# Mutating a minibinder against an unannotated Actinomycetes protein

The target is an unannotated protein from Actinomycetes, or possibly one domain of it.

Target sequence: MVFQQFNLFPHLSAIDNIALAVHSVTGKSKEEARERAALELKKVGLIKWAMNHPAQLSGGQQQRVAIARALSLDPKLMLFDEPTSALDPELVGEVLAVMRQLAETGMTMVVVTHEMGFAKEVGDQCIFMEDGYTVASGGADFFDTCTNERARQFIGSVL

Starting binder: SDFKMLFVKNKGGVPKKDLEDVVAFILKLMRNPKISAKIKQYVLEGDIPKALKEFKKEVKKLQ

Predicted starting complex, target first:
Amino acid sequence: MVFQQFNLFPHLSAIDNIALAVHSVTGKSKEEARERAALELKKVGLIKWAMNHPAQLSGGQQQRVAIARALSLDPKLMLFDEPTSALDPELVGEVLAVMRQLAETGMTMVVVTHEMGFAKEVGDQCIFMEDGYTVASGGADFFDTCTNERARQFIGSVL
Amino acid sequence: SDFKMLFVKNKGGVPKKDLEDVVAFILKLMRNPKISAKIKQYVLEGDIPKALKEFKKEVKKLQ
């Protein structure tokens, strides 16, 4: 739900958007918070844009800054709500690449998405929903074993 | 109709009960589009305890 829009503070640079969260939440000094923010920006490939403001960033870059901001708090779990739905198609891949890397490094993730290919690739458990209500669910083999007609029709149309 | 996938990736770092509680919370949010912007804000900031506390208040108001 929260990652549908990038919700960055427009008056703060990318690095200061992250550093503010670190300083406010963890109580680290402003200097330590900026050092942590730089490390997290590097992990998402945005260190060169650290001093840029959100208006100077693409939607995909803004989303990666938001991911870096959340990661800087050392979360035990990441929530993604339609993280790519507002992005032009050409920008979707760079955000999914960051999320894939998080999954590979062992981050616990709960993701709500229309990106069925990504869900098939990464998900350990899957819940297919219509208008907020569960239609079908399964494990990592959901896309191969699901027998629900509505789910199979939709999945087939987008994969 | 709005079709979505919720998926979980968990290598066992988060207790199963806590994960089930989070998933149940998200499913309830998706069925209740009038959930306040404050709850969304706390989720964005990564403050899940505050988000859950405010959600419980909102659910009680709906009863």
């Amino acid at each position: 739900m929260v990652f549908q829009q990038f919700n960055l503070f427009p008056h703060l640079s990318a690095i200061d958007n992250i550093a503010l969260a670190v300083h406010s939440v963890t109580g680290k000094s402003k200097e330590e918070a900026r050092e942590r923010a730089a490390l997290e920006l590097k992990k998402v490939g945005l260190i060169k844009w650290a001093m840029n403001h959100p208006a100077q960033l693409s939607g995909g870059q803004q989303q990666r800054v938001a991911i870096a901001r959340a990661l800087s708090l050392d979360p035990k779990l990441m929530l993604f709500d339609e993280p790519t739905s507002a992005l032009d198609p050409e920008l979707v891949g760079e955000v999914l690449a960051v999320m894939r890397q998080l999954a590979e490094t062992g981050m616990t993730m709960v993701v709500v998405t229309h990106e069925m290919g990504f869900a098939k690739e990464v998900g350990d458990q899957c819940i297919f929903m219509e208008d907020g209500y569960t239609v079908a669910s399964g494990g990592a083999d959901f896309f191969d074993t699901c027998t629900n007609e509505r789910a199979r029709q939709f999945i087939g149309s987008v994969l | 109709s709005d079709f979505k996938m919720l998926f979980v990736k968990n290598k066992g770092g988060v207790p199963k009960k806590d994960l089930e509680d989070v998933v149940a919370f998200i499913l309830k949010l998706m069925r209740n589009p009038k959930i306040s912007a404050k709850i969304k804000q706390y989720v964005l900031e990564g403050d899940i305890p505050k988000a859950l506390k405010e959600f419980k208040k909102e659910v009680k108001k709906l009863q």

Every structure and binding outcome here comes from computed predictions, not measurements.

## K11L

Binder K11, in a loop, hydrogen-bonds to the backbone of target E104 and rests against G106. Does the K11L variant at least match the starting design, our first template?

Result: No, its predicted binding falls short, so the template stands. Leucine only grazes target T108, and losing the lysine's hydrogen bond probably explains the decline.

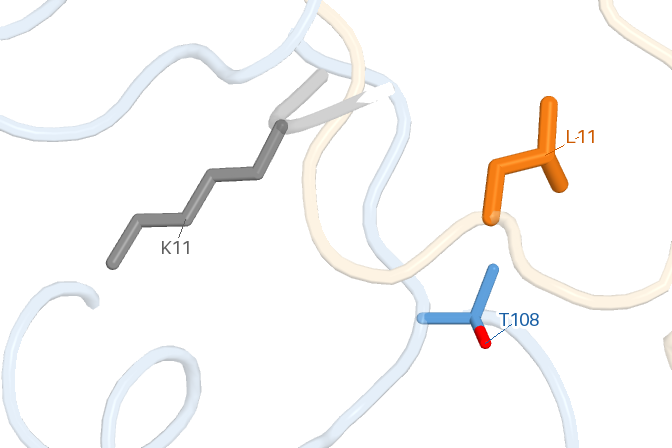
K11L beside target T108, with the old side chain gray, the new one orange and target residues blue. In every panel, a dashed line is a polar contact in that particular model; some don't hold up in repeat predictions, and the text doesn't count them.

## K38F and V43Y

Binder K38, in helix 2, has no lasting target contact, while V43, in strand 2, touches target L79. What happens to binding with K38F and V43Y together?

Result: Predicted binding increases greatly, and this variant becomes the template. F38 finds no stable partner, but Y43 meets target Q4, A70, L73 and P75. Binder Y42 and L44 gain backbone hydrogen bonds to target L79 and K76, respectively. Better strand pairing may be the reason, though neither mutation can be credited alone.

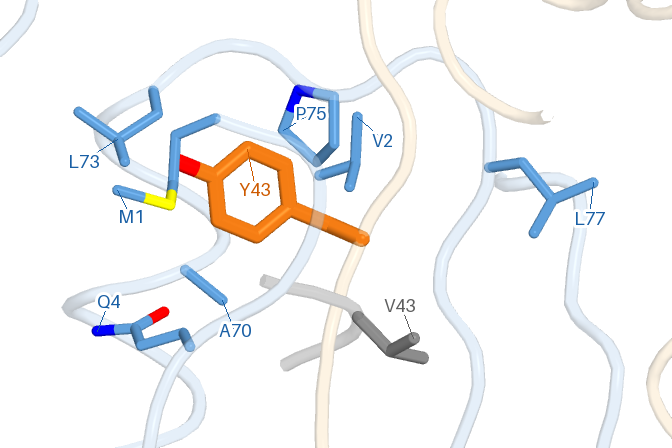
V43Y among target Q4, A70, L73 and P75.

## Y42F

In strand 2, binder Y42 lies against target F3 and L79 and pairs with the L79 backbone. Does Y42F make the binder stickier?

Result: No, it is predicted to be about equally sticky, and the template keeps Y42. Phenylalanine loses touch with target F3 but preserves both L79 interactions, suggesting that the hydroxyl is dispensable.

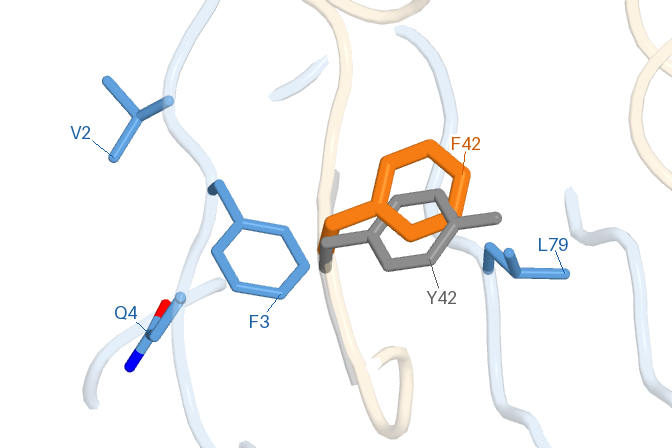
Y42F near target F3 and L79.

## Y43P

Next along the strand, binder Y43 contacts target Q4, A70, L73 and P75. Does Y43P make a better binder?

Result: Yes, the prediction improves, and P43 joins the template. Proline retains target Q4, A70 and P75, while binder E45 takes over target L73. Binder L44 now reaches target L79, and binder G12 bonds to the backbone of target G106. The compact, rigid ring may hold the strand in a shape that suits its neighbors.

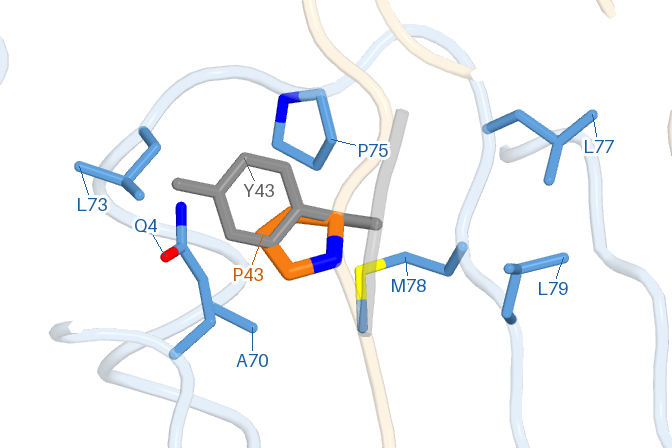
Y43P among target Q4, A70, L73 and P75.

## L44R

Binder L44, in strand 2, pairs with the backbone of target K76 and L77 and nestles against L77 and L79. Is L44R positive, negative or null for affinity?

Result: Strongly negative, by prediction, so L44 stays. Arginine merely brushes target M1 and V2, and binder K40 and Q41 lose hydrogen bonds. A new salt bridge from binder K40 to target D81 does not compensate. A charged side chain probably cannot settle against the two target leucines.

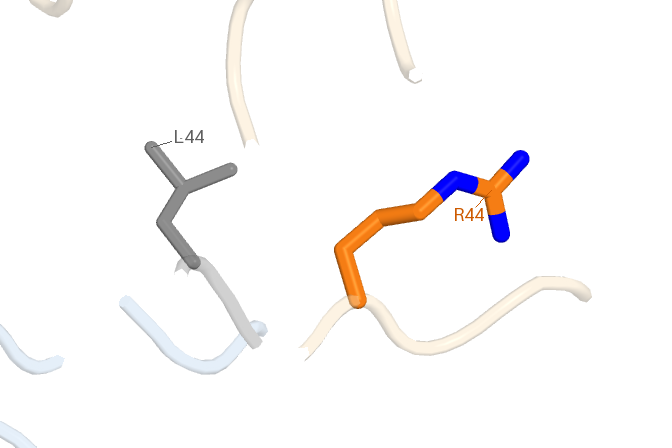
L44R, with no target residue close enough to be drawn.

## S36Y

Binder S36, in helix 2, makes only glancing contact with target D81. Should we expect S36Y to boost binding?

Result: No, expect a steep decline, and S36 stays. Tyrosine presses against target D81 and hydrogen-bonds to it, but binder K40 loses its backbone bond to that residue, and binder Q41 its bond to target Q63. The bulky ring seems to gain its contact by displacing more useful ones.

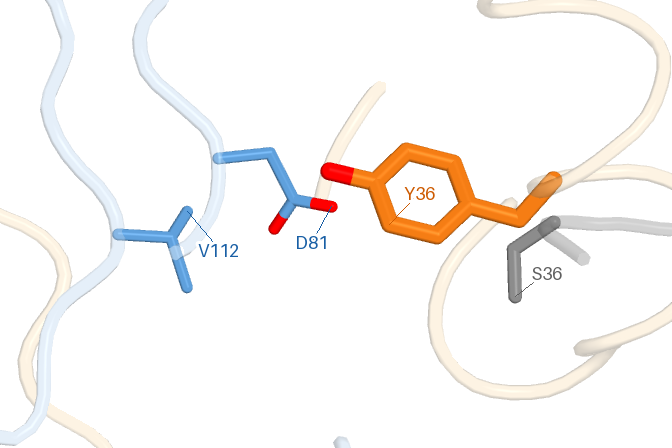
S36Y near target D81 and V112.

## F3G and F7W

In strand 1, binder F3 touches target F128, E130 and F154, and its backbone bonds to H114. Binder F7 pairs with target V111 and fills a pocket that includes F118, A119, V122 and C126. Does F3G with F7W at least match the template?

Result: No, predicted binding falls far short, and neither is kept. Both backbone bonds survive, but G3 loses the packing and W7 rests only on target A119 and G123. Removing one ring, enlarging the other, or both could be responsible.

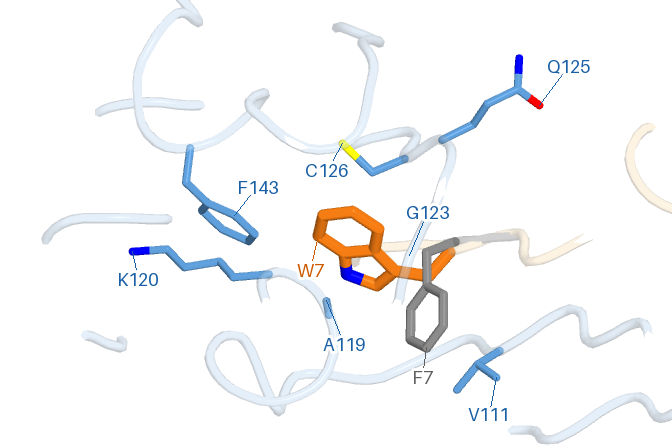
F7W among target V111, A119, G123 and C126.

## E58Q

Binder E58, in helix 3, leans on target V2. What happens to binding with E58Q?

Result: Predicted binding decreases, so E58 stays. Glutamine holds no consistent target contact. The charge may help position the helix, though one lost contact with valine explains little.

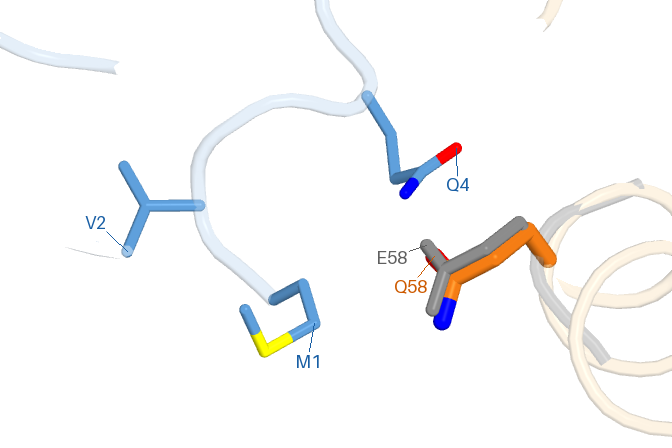
E58Q near target M1, V2 and Q4.

## Q41E

Binder Q41, in strand 2, hydrogen-bonds to target Q63 and touches A66, M78 and F80. Does Q41E make the binder stickier?

Result: No, it is modelled as about equally sticky, and Q41 remains. Glutamate keeps these partners except target M78, although binder G12 loses its backbone bond. Similar shape and the ability to accept a hydrogen bond appear sufficient.

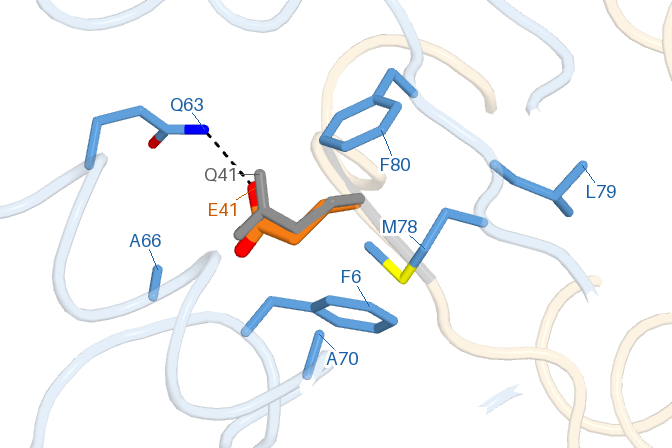
Q41E among target Q63, A66, M78 and F80.

## K4M

Binder K4, in strand 1, lies along target E82, V112 and H114, forms a salt bridge with E82 and pairs with the M129 backbone. Does K4M make a better binder?

Result: No, the prediction is essentially unchanged, and K4 remains. Methionine preserves everything but the salt bridge, so a long side chain may matter more here than charge.

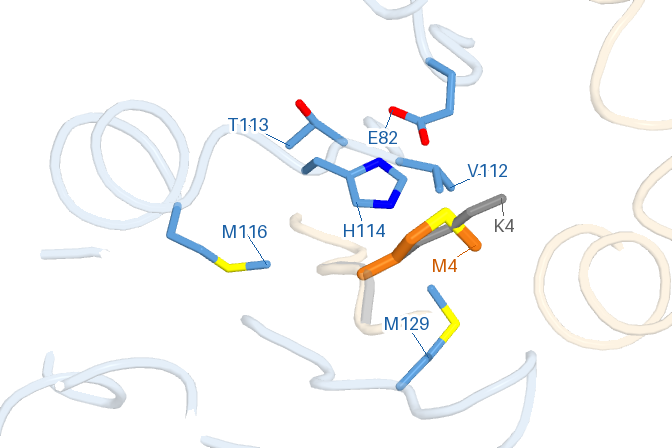
K4M beside target E82, V112, H114 and M129.

## L27I and F38D

Binder L27, in helix 1, touches target I127, while F38, in helix 2, has no regular partner. Are L27I and F38D together positive, negative or null for affinity?

Result: Null, most likely, by prediction, and neither is adopted. I27 shifts to target M129 and D38 skims target F6. Both positions seem tolerant, although opposing effects could cancel.

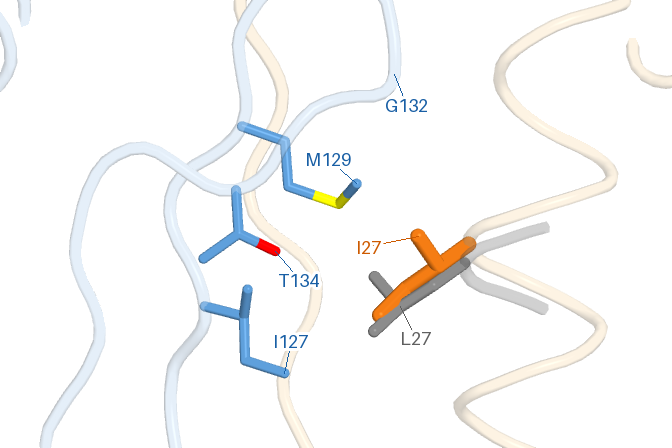
L27I near target I127 and M129.

## M5F and F7H

In strand 1, binder M5 reaches among target M116, A119, C126, I127, F128, F142 and F143, beside the greasy pocket holding binder F7. Should we expect M5F with F7H to boost binding?

Result: No, expect a decline, so the template stands. Backbone pairing persists, but F5 gains target F154 while losing A119, I127 and F142, and H7 touches only target V111 and A119. A rigid ring at position 5 or a polar one at 7 may fit less well, but their effects cannot be separated.

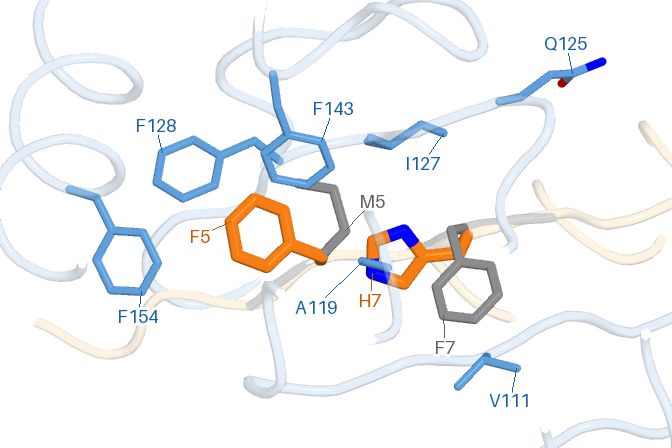
M5F and F7H among target V111, A119, F128, F143 and F154.

## F55K

Binder F55, in helix 3, sits against target L79. Is the F55K variant at least as good as the template?

Result: No, its computed binding falls far short, and F55 stays. Lysine makes no lasting target contact, and binder L44 also loses target L79. The charge probably disrupts a hydrophobic cluster around that leucine.

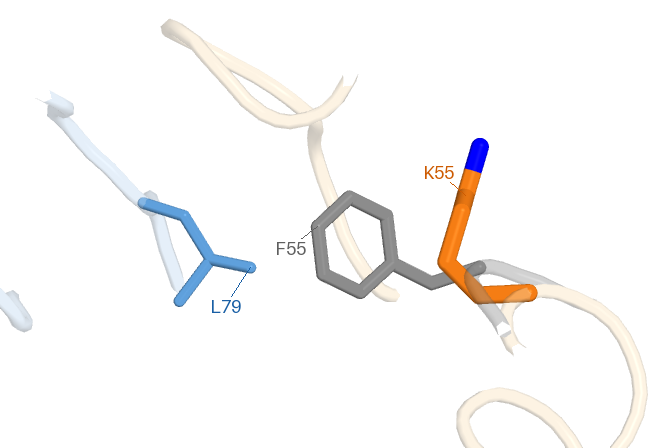
F55K beside target L79.

## D2Q and F55G

Binder D2, in the opening loop, hydrogen-bonds to target H114 and, through its backbone, to D131. Binder F55 covers target L79. What happens to binding with D2Q and F55G?

Result: Predicted binding decreases sharply, and both are dropped. Q2 keeps target D131 but loses H114, while G55 only brushes target M1 and F3. Given F55K, losing the ring is a plausible cause, but D2Q may contribute.

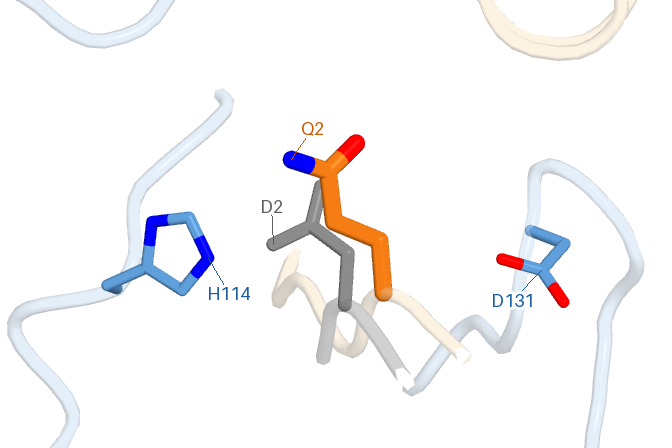
D2Q beside target H114 and D131.

## L6I and L27Y

Binder L6, in strand 1, touches target V110, V112 and I127 and pairs with the I127 backbone. Binder L27 meets that same isoleucine from helix 1. Do L6I and L27Y make the binder stickier?

Result: No, it is predicted to be far less sticky, and neither is kept. The variant cannot be placed reliably on the target, so contacts offer no explanation.

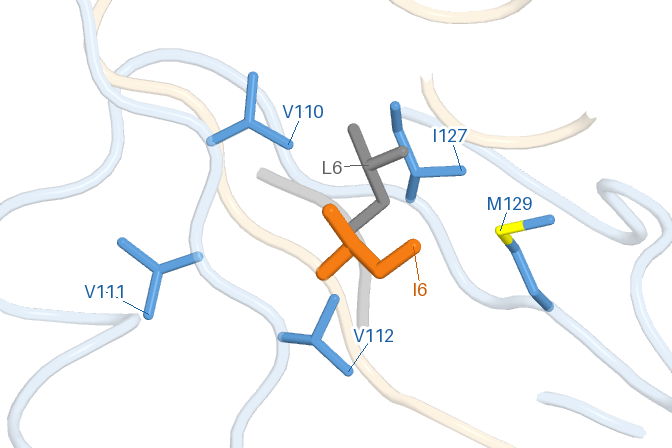
L6I with target V110, V112 and I127.

## K9R and V23I

Binder K9, in strand 1, pairs with target M109, touches V122 and forms a salt bridge with D124. Binder V23, in helix 1, contacts target V110. Do K9R and V23I make a better binder?

Result: No, predicted binding is about the same, and the template stands. R9 trades the salt bridge for hydrogen bonds to the backbones of target A103 and V122, while I23 grazes target Q125 and I127. Gains and losses may balance.

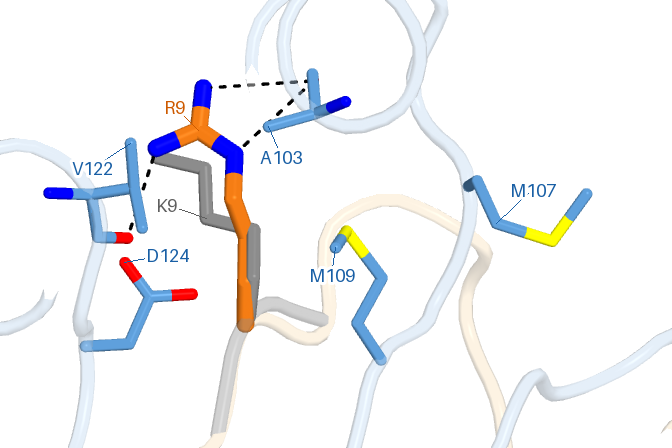
K9R among target A103, M109, V122 and D124.

## The final design and what the target wants

The best design carries K38F and V43P, the latter by way of V43Y, and is predicted to bind far better than the start.

Final binder: SDFKMLFVKNKGGVPKKDLEDVVAFILKLMRNPKISAFIKQYPLEGDIPKALKEFKKEVKKLQ

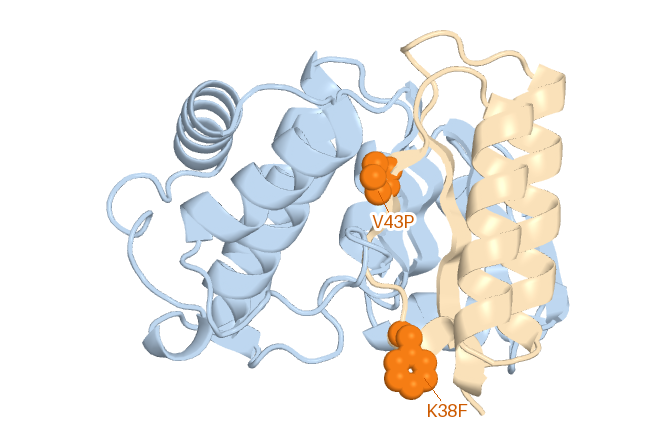
The final complex, with the target pale blue, the binder pale orange and the mutated side chains F38 and P43 as orange spheres.

The predictions favor two binder strands that pair with the target's backbone. In strand 1, they favor hydrophobic F3, M5, L6 and F7 against target residues such as V111, A119, I127 and F128, although these binder positions are tested only in double mutants. Salt bridges from binder K4 and K9 appear replaceable.

In strand 2, they favor glutamine or glutamate at 41, an aromatic ring at 42, proline at 43 and leucine at 44, with binder F55 helping to cover target L79. They also prefer small serine to tyrosine at binder position 36, and retain the charged K11 and E58.

They disfavor positive charge beside target L77 and L79, lost hydrophobic packing along strand 1, and new side-chain contacts that cost backbone hydrogen bonds.